Design review: a nanobody against a fibronectin type III-like domain-containing protein from Sphingomonadaceae

Target, possibly one domain of the full protein: LPLKEGADVGYRWYARQKAKPLFPFGYGLSYTDFAYSDLSVTGGATITATFTVRNTGKVAGADVPQLYLTALAGSSELRLIGWDKVALAPGESRHVTVTVDRRLLARFDEKAHVWRIPAGRYGLALGTSAADLGPRAEVTLSAASFKP
Starting nanobody: QVQLVESGGGLVQPGGSLRLSCAASGSDFSRSSMGWYRQAPGKQRELVAHITSSGKTLYADSVKGRFTISRDNAKNTVYLQMNSLKPEDTAVYYCNERLSSGSGSAGGEWRRRNSWGQGTQVTVSS

Here is the predicted structure of the unmutated complex.
Amino acid sequence: LPLKEGADVGYRWYARQKAKPLFPFGYGLSYTDFAYSDLSVTGGATITATFTVRNTGKVAGADVPQLYLTALAGSSELRLIGWDKVALAPGESRHVTVTVDRRLLARFDEKAHVWRIPAGRYGLALGTSAADLGPRAEVTLSAASFKP
Amino acid sequence: QVQLVESGGGLVQPGGSLRLSCAASGSDFSRSSMGWYRQAPGKQRELVAHITSSGKTLYADSVKGRFTISRDNAKNTVYLQMNSLKPEDTAVYYCNERLSSGSGSAGGEWRRRNSWGQGTQVTVSS
């Protein structure tokens, strides 16, 4: 079960699939190779990332591109905030959009009973696991709050 | 091109130990992640252990506490120490190297490449 419908979905989904996949989240759902290009991020109410995934191998397979928060307001982070699963034939490319669940950018303020997104620069990286990150981007968000 | 050569497999009794080695050539080993996978007859290949270029490790639940992955960047070699072996550990063990290159920005691609060895048989039997 996803922690907040977004960034933790893949990790918790993997845990629920323990009878099938033996790979940790992000370690190859297939034995083919993939490439990422054209990472673009936009801010606003949340973060939206777009990028292209291409199967560079000779076999059809599935990949799970993952978007990580790697910095916030100058402080290091390493936290999965979005992902998608794509199945591609050899040589196939696919344009992917990942919209981050706002709750994964926020902290719950128990006293005020609202979710709060901090203002600041958000460092992002796209990769295949927390240990294997490539394309990077940065986006600035304004402070925001929203009700549960 | 990248070549991965596994060694150290064999027949061993339950409770015994083996040490697998995988020598890599033709690669930028110090920047790669390395892994051991295994495949028993009729089953899908599964991850056993993984080690990043910086030395962080990850293990399948079934081998935690019994298996240890390590790497020697000077020798371009990754190891799997297998202790307390059980019959269910019987499989062909494959070395895997994962290396990424490029940036994925400004019209380029960030590419992930997997290389595999030929495998070494481990048999745990009375």
């Amino acid at each position: 079960l996803p922690l907040k419908e977004g960034a933790d979905v893949g990790y918790r989904w993997y845990a629920r699939q323990k009878a099938k996949p033996l790979f940790p989240f992000g370690y190859g759902l297939s034995y083919t190779d993939f490439a990422y290009s054209d990472l673009s991020v936009t801010g606003g109410a949340t973060i939206t990332a777009t990028f292209t995934v291409r199967n560079t191998g000779k076999v059809a397979g599935a990949d799970v591109p993952q978007l990580y928060l790697t910095a916030l307001a100058g402080s290091s982070e390493l936290r999965l905030i979005g992902w998608d699963k794509v199945a591609l034939a050899p040589g196939e490319s696919r344009h992917v959009t990942v919209t981050v669940d706002r709750r994964l950018l926020a902290r719950f303020d128990e006293k005020a009973h609202v979710w709060r997104i901090p203002a600041g620069r958000y460092g992002l990286a796209l990769g295949t696991s927390a240990a294997d990150l490539g394309p990077r981007a940065e986006v600035t968000l304004s402070a925001a709050s929203f009700k549960p | 091109q990248v070549q991965l050569v596994e060694s150290g497999g064999g027949l061993v009794q339950p409770g015994g130990s083996l040490r697998l080695s995988c020598a890599a050539s033709g690669s930028d080993f110090s920047r790669s992640s390395m892994g051991w996978y295994r495949q028993a007859p009729g089953k899908q290949r599964e991850l056993v252990a993984h080690i990043t270029s910086s030395g962080k490790t990850l293990y399948a639940d079934s081998v935690k506490g019994r298996f240890t992955i390590s790497r020697d960047n000077a020798k371009n070699t990754v190891y799997l120490q297998m202790n307390s072996l059980k019959p269910e550990d019987t499989a062909v063990y494959y070395c895997n190297e994962r290396l990424s290159s490029g940036s994925g920005s400004a019209g380029g691609e960030w590419r992930r490449r997997n290389s595999w060895g030929q495998g070494t048989q481990v048999t745990v039997s009375s």

All structures here were computed, not measured, and each change in binding reflects how a structure prediction model scored that variant's interface. Residues are numbered sequentially along each chain shown.

1. E109N + N114V, both in CDR3, was predicted to leave binding about unchanged, so the starting design remained the best design so far. Glu109 had packed on the target's Ala35 and formed a salt bridge with its Arg54; Asn109 only grazed Tyr36 and Ser37. Val114 kept the backbone hydrogen bond to Asp33 but lost the side-chain one. The pose shifted, and new backbone pairing of the binder's Gly104 with Arg136 and Ala106 with Leu39 may have offset those losses.

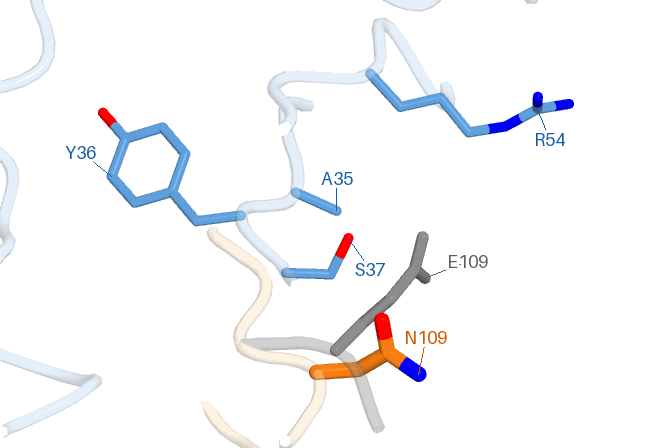
E109N with the target's Ala35, Tyr36, Ser37 and Arg54; the old side chain is gray, the new one orange and the target blue. These views use one predicted model apiece and draw its polar contacts as dashes; the text goes by what most predictions agree on, which may be fewer bonds.

2. G104Q + G107E, also in CDR3, was predicted to bind more weakly, and it was set aside. Gly104 had paired backbone to backbone with the target's Asp38, and Gly107 lay lightly against the same residue. The model did not settle on a placement for the variant, so its new contacts are unknown. Glu107 would have brought a negative charge near Asp38, a plausible but unproven cause.

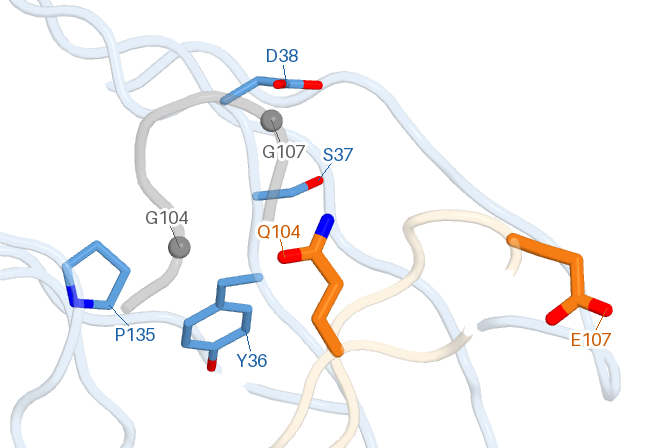
G104Q and G107E laid onto the earlier design's pose, near the target's Tyr36, Ser37, Asp38 and Pro135.

3. R98F + S100Q, at the start of CDR3, was predicted to diminish binding greatly, and the starting design was kept. Arg98 had lightly touched the target's Tyr27, Thr128 and Asp132, among others, while Ser100 hydrogen-bonded to Asp132. No reliable placement emerged for the variant. Phe98 gave up a positive charge close to Asp132, which may have contributed, though the two mutations were not separated.

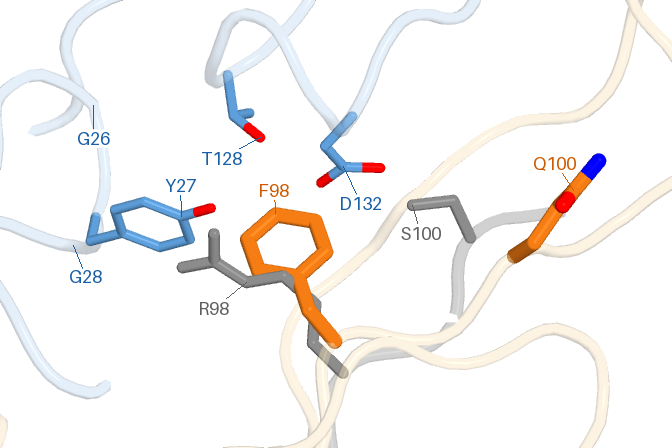
R98F and S100Q laid onto the earlier design's pose, near the target's Gly26, Tyr27, Gly28, Thr128 and Asp132.

4. W110Y + R113K, in CDR3, was expected to enhance affinity and became the best design so far. Tyr110 kept the backbone pairing with the target's Tyr36 and the packing on Leu133, Gly134 and Pro135. It gave up packing on Tyr36, Gly127 and Thr128 but gained hydrogen bonds to Asp132 and to the backbone of Leu133. Lys113 packed on Asp33, which Arg113 had only brushed; its positive charge plausibly suited that acidic residue. The pose also shifted, so neither mutation can be credited alone.

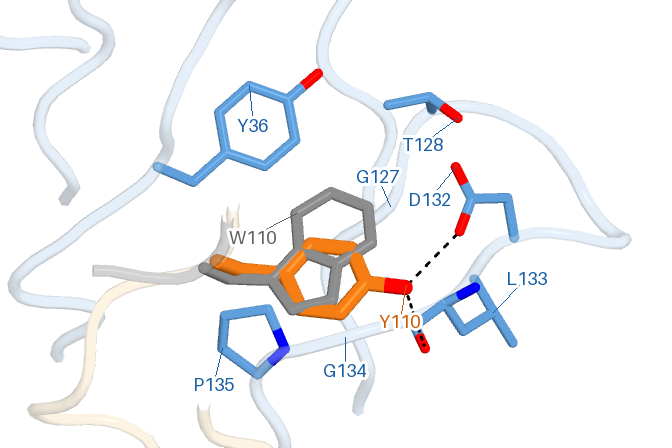
W110Y with the target's Tyr36, Gly127, Thr128, Asp132, Leu133, Gly134 and Pro135.

5. G104K + E109I + Y110W, which restored the original tryptophan, was predicted to boost binding and was carried forward. Trp110 regained packing on the target's Tyr36 and kept it on Leu133, Gly134 and Pro135, but lost tyrosine's hydrogen bonds. Lys104 packed on Gly134 while sitting near the like-charged Arg136. Ile109 touched Ala35, Tyr36 and Ser37 only lightly. The binder's Arg111 no longer sat close to the target's Arg54, a possible relief of repulsion, but the contacts do not single out a cause.

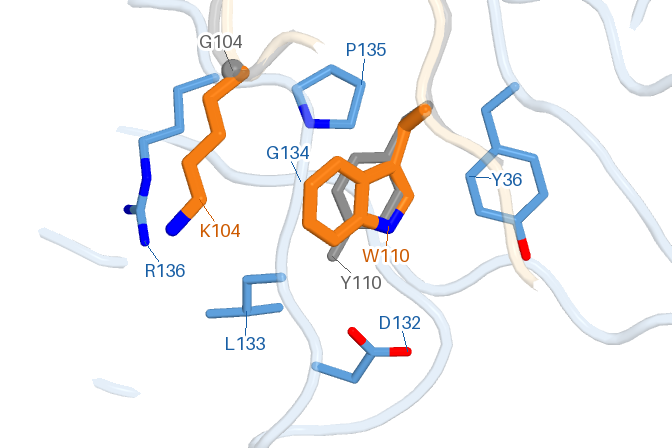
Y110W and G104K with the target's Tyr36, Asp132, Leu133, Gly134, Pro135 and Arg136.

6. L58N in CDR2 + S105K and R112Y in CDR3 was predicted to bind more tightly, making it the new best design so far. Asn58 packed on the target's Phe23, where Leu58 had made only slight contact. Lys105 stayed at the edge, lightly touching Pro135 and Arg136 as Ser105 had. Tyr112 kept the backbone pairing with Phe34, packed on Phe34, Asp63 and Thr128, and replaced arginine's salt bridge to Asp63 with a hydrogen bond. A side chain both aromatic and polar may suit that spot, but the three mutations were tested only together.

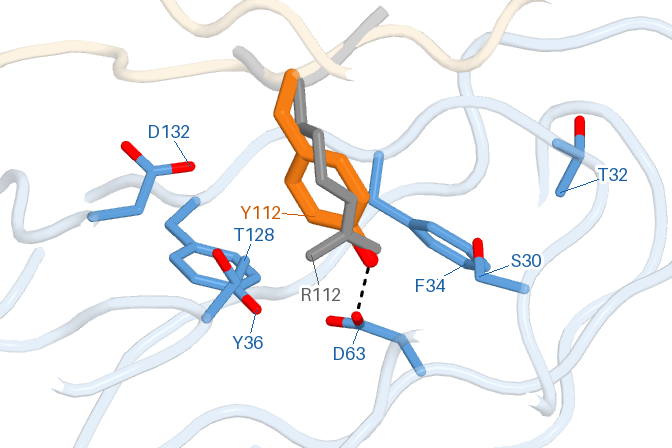
R112Y with the target's Ser30, Thr32, Phe34, Tyr36, Asp63, Thr128 and Asp132.

7. H50I in CDR2 + K104T in CDR3 was expected to enhance affinity, and it replaced the best design so far. His50 had packed on the target's Phe23 and Tyr27 and hydrogen-bonded to Tyr27; Ile50 packed on Pro24 and Tyr27 instead. Thr104 kept both the packing on Gly134 and the backbone pairing with Arg136. Removing lysine's positive charge from beside Arg136 may have helped, although the share owed to Ile50 is unknown.

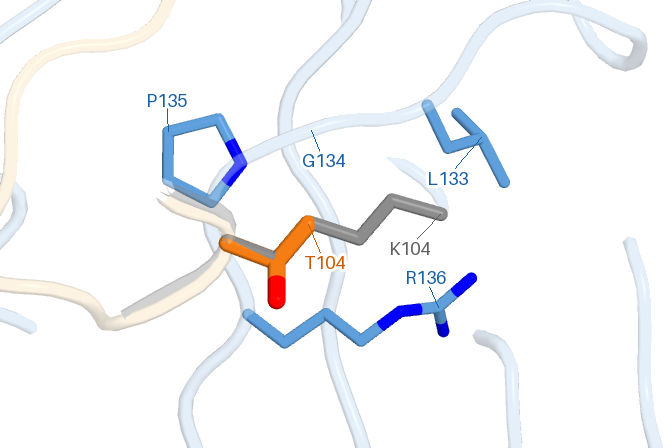
K104T with the target's Leu133, Gly134, Pro135 and Arg136.

8. N58L in CDR2 + N114H in CDR3 was predicted to diminish binding, so the design from step 7 stayed in place. Asn58 had packed on the target's Phe23 and Pro24, whereas Leu58 held no steady contact. His114 still packed on Tyr31 and kept the backbone hydrogen bond to Asp33, but lost the side-chain hydrogen bond to the backbone of Thr32. That lost polar contact may have mattered, as may Arg98 trading its hydrogen bonds at Tyr27 and Ser30 for one to Thr128.

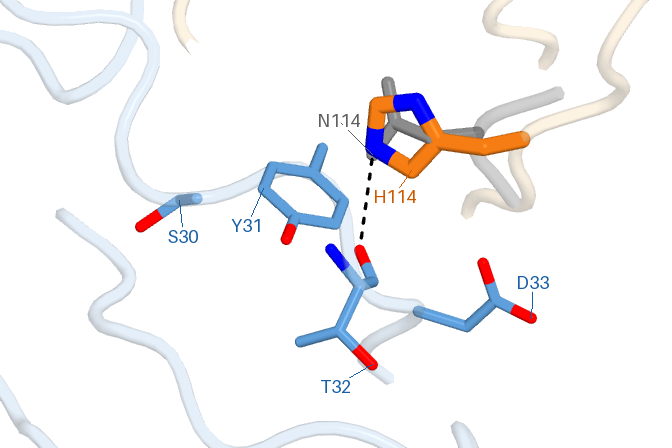
N114H with the target's Ser30, Tyr31, Thr32 and Asp33.

9. S33K in CDR1 + K105Q in CDR3 was predicted to bind far more weakly and was not kept. Ser33 had only brushed the target's Tyr27, while Lys33 packed on Asp132 and formed a salt bridge with it. Gln105 made the same faint contacts with Pro135 and Arg136 as Lys105. On paper the interface gained a charge pair, so the contacts do not explain the large drop.

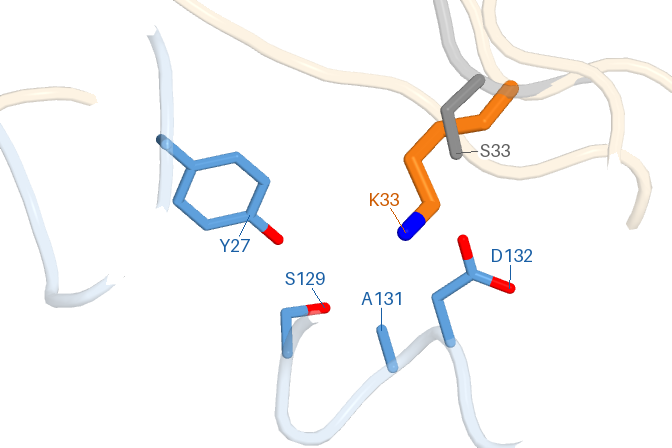
S33K with the target's Tyr27, Ser129, Ala131 and Asp132.

10. S33A in CDR1 + A106L and Y112H in CDR3 was expected to reduce affinity severely, and the best design so far was unchanged. Ala33 had no steady contact. Leu106 packed on the target's Leu39 and Ala137, but the backbone pairing that Ala106 had made with Leu39 and Arg136 was gone, perhaps because the larger side chain fitted poorly. His112 kept the backbone pairing with Phe34 and a hydrogen bond to Asp63, and added one to Tyr36, but lost its contacts with Ser30.

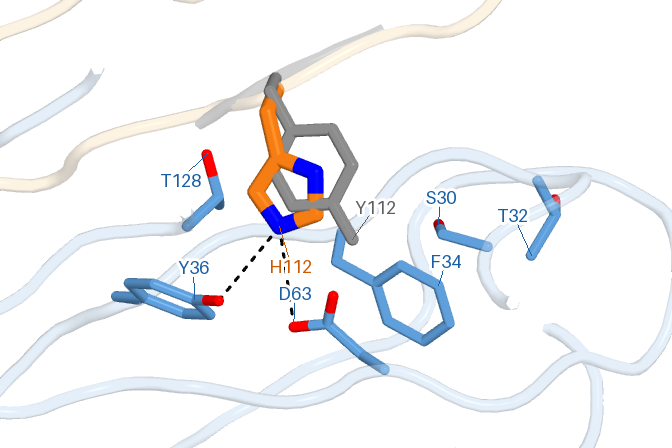
Y112H with the target's Ser30, Thr32, Phe34, Tyr36, Asp63 and Thr128.

11. R98Y + K113L, in CDR3, was predicted to weaken binding by a large margin, and it was dropped. In the best design so far, Arg98 packed on the target's Tyr27 and hydrogen-bonded to the backbones of Tyr27 and Ser30, while Lys113 packed on Asp33. The variant had no dependable placement. Both mutations removed a positive charge, and Lys113 had sat against an acidic residue, so lost charge is a reasonable suspect.

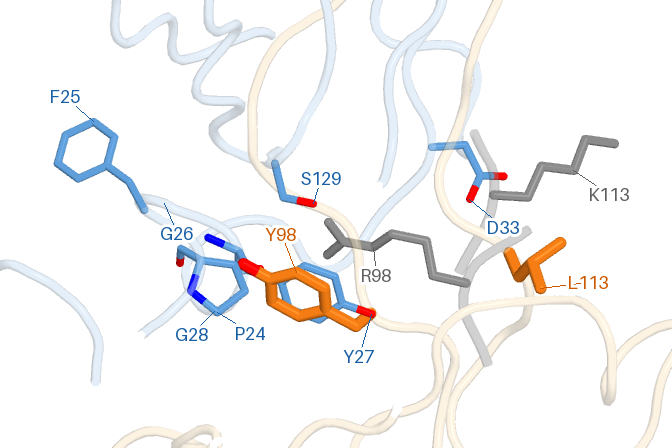
R98Y and K113L laid onto the earlier design's pose, near the target's Pro24, Phe25, Gly26, Tyr27, Gly28, Asp33 and Ser129.

12. N58L in CDR2 + Y112R in CDR3 was predicted to bind much more weakly, leaving the best design so far as it was. Leu58 this time kept asparagine's packing on the target's Phe23 and Pro24. Arg112 retained the backbone pairing with Phe34 and formed a salt bridge with Asp63, but lost tyrosine's contacts with Ser30. The charge match at Asp63 apparently did not make up for losing the aromatic side chain. Contacts from Ile50 to Pro24 and Arg111 to Ala35 also disappeared.

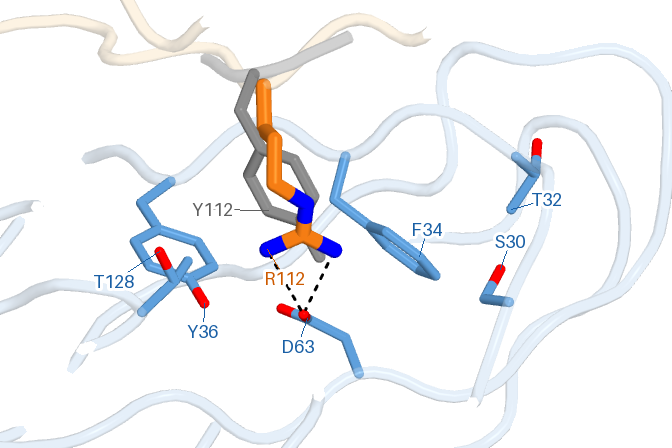
Y112R with the target's Ser30, Thr32, Phe34, Tyr36, Asp63 and Thr128.

13. N58K in CDR2 + G108K and Y112L in CDR3 was expected to reduce affinity sharply and was rejected. Lys58 packed on the target's Phe23 but no longer on Pro24, and Lys108 made only the light contacts glycine had made. Leu112 kept the backbone pairing with Phe34 but moved its packing to Thr128 and Asp132. A nonpolar leucine cannot replace tyrosine's hydrogen bonds to Ser30 and Asp63, a likely part of the loss. A new salt bridge from Arg98 to Asp132 did not rescue the design.

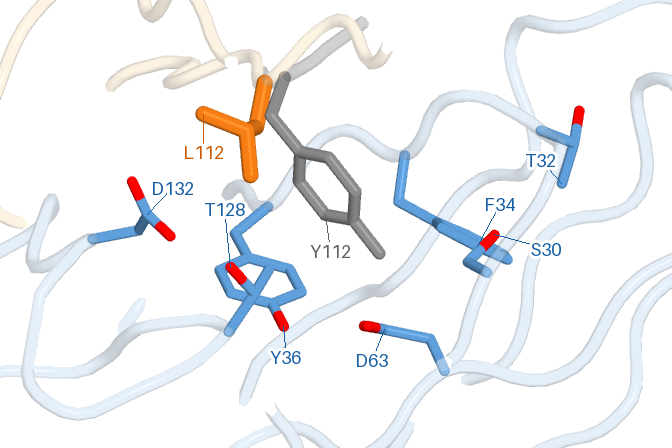
Y112L with the target's Ser30, Thr32, Phe34, Tyr36, Asp63, Thr128 and Asp132.

14. I109W + Y112M, in CDR3, was predicted to diminish binding, so nothing was carried forward. Trp109 packed on the target's Ala35, where Ile109 had made only light contact. Met112 kept the backbone pairing with Phe34 but packed on Asp132, losing the side-chain contacts with Ser30, Phe34, Asp63 and Thr128. Methionine, too, lacks a hydroxyl to bond with Asp63. Framework contacts to Tyr31 from Tyr37 and Arg45 were lost as well.

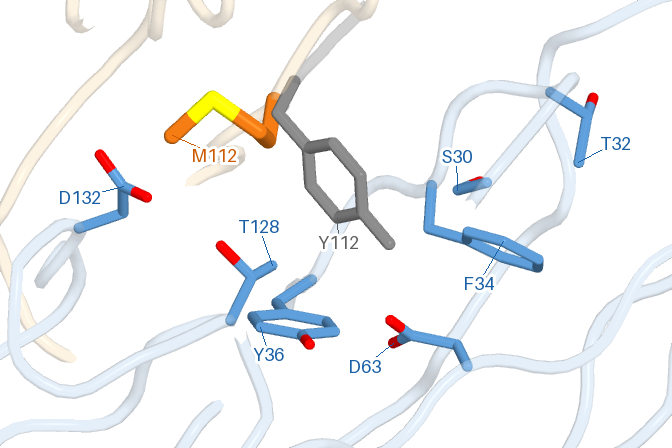
Y112M with the target's Ser30, Thr32, Phe34, Tyr36, Asp63, Thr128 and Asp132.

15. Y59L in CDR2 + R111P and N114G in CDR3 was predicted to bind far more weakly, and the best design so far held. Tyr59 had lightly touched the target's Phe23, Arg111 had packed on Ala35, and Asn114 had packed on Tyr31 and hydrogen-bonded to Thr32 and Asp33. The variant's placement was too uncertain to read. Glycine has no side chain to replace asparagine's bond to the Thr32 backbone, which may explain part of the drop.

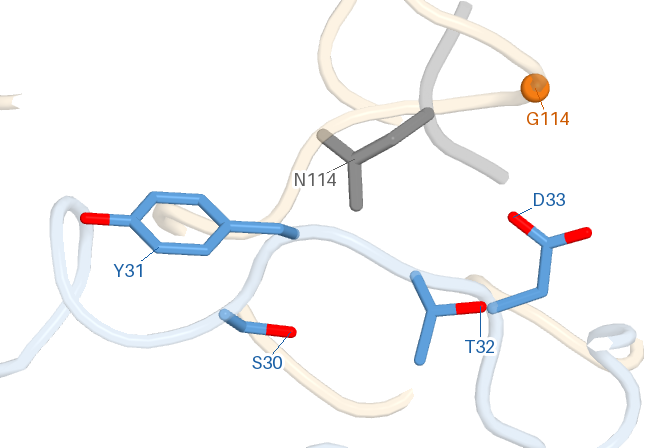
N114G laid onto the earlier design's pose, near the target's Ser30, Tyr31, Thr32 and Asp33.

16. I50H in CDR2 + T104G and Y112R in CDR3 was expected to reduce affinity by a wide margin and was discarded. His50 still packed on the target's Tyr27 but not on Pro24. Gly104 kept the backbone pairing with Arg136 but, without a side chain, lost the packing on Gly134. Arg112 again formed a salt bridge with Asp63 and lost Ser30. Lys113 gained a salt bridge with Asp33, yet the combined losses appear to have outweighed it.

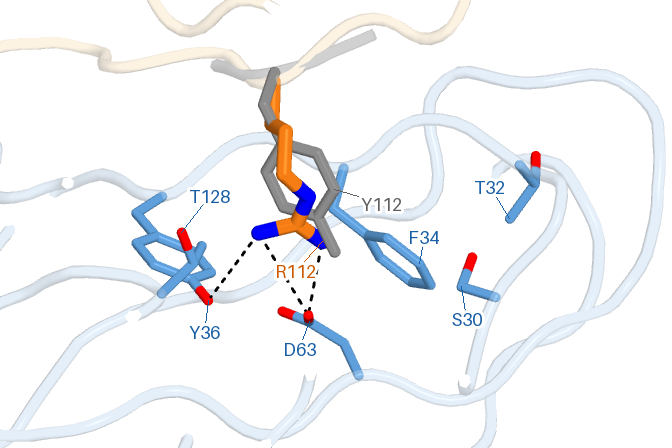
Y112R, here tested with I50H and T104G, with the target's Ser30, Thr32, Phe34, Tyr36, Asp63 and Thr128.

17. Y59F in CDR2 + S100D and A106G in CDR3 was predicted to diminish binding greatly, and it was not adopted. Ser100 had hydrogen-bonded to the target's Asp132, and Ala106 had packed on Leu39 while pairing through its backbone with Leu39 and Arg136. No trustworthy placement was found for the variant. Asp100 would have set a negative charge near the like-charged Asp132, a probable but unisolated problem.

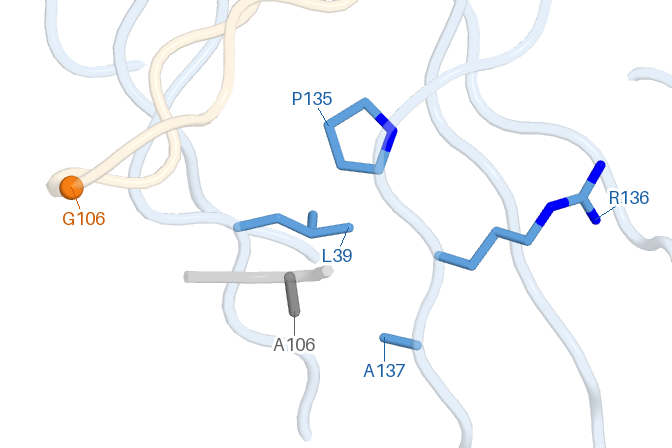
A106G laid onto the earlier design's pose, near the target's Leu39, Pro135, Arg136 and Ala137.

The design from step 7 finished as the overall best, and was predicted to bind far more tightly than the starting nanobody. It carries H50I, L58N, G104T, S105K, E109I, R112Y and R113K.

Final design: QVQLVESGGGLVQPGGSLRLSCAASGSDFSRSSMGWYRQAPGKQRELVAIITSSGKTNYADSVKGRFTISRDNAKNTVYLQMNSLKPEDTAVYYCNERLSSGSTKAGGIWRYKNSWGQGTQVTVSS

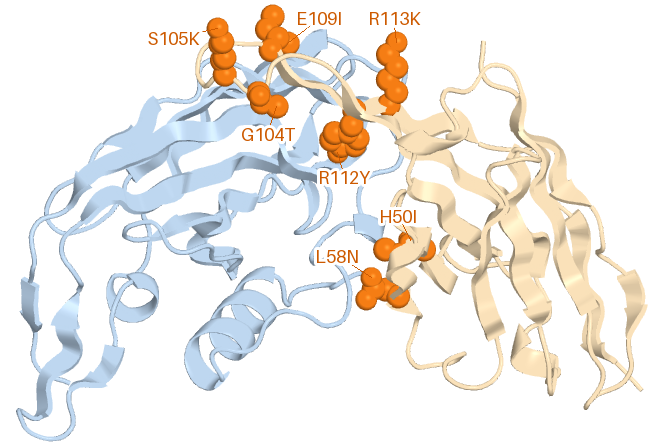
The whole final complex, with the target pale blue, the binder pale orange and the side chains that differ from the start shown as orange spheres.

What this target wants from a binder, as far as the predictions go, is a CDR3 that pairs along its backbone with Phe34, Tyr36, Leu39 and Arg136, supported by CDR2 packing on Phe23, Pro24 and Tyr27. Position 112 gives the most consistent signal: the predictions favor tyrosine, which reaches Ser30, Phe34, Asp63 and Thr128, and every set replacing it with His, Arg, Leu or Met scored lower. Position 110 favors a large aromatic, with Trp and Tyr each appearing in improved sets. Position 98 favors arginine, and position 113 a positive charge, preferably lysine, beside Asp33.

Asn114 is best kept for its bonds to Thr32 and Asp33; valine was neutral in the starting design, but His and Gly came with losses later. At 106, small alanine is favored over Leu or Gly, and at 100, serine over Gln or Asp. Threonine at 104, isoleucine at 50 and asparagine at 58 are reasonable choices, though all rose alongside other mutations. The predictions advise against negative charge near Asp38 or Asp132, positive charge beside Arg136 at position 104, and trusting a new salt bridge by itself, since several losing variants had one. Most mutations were tested in groups, so single changes at these positions would be the clearest next test.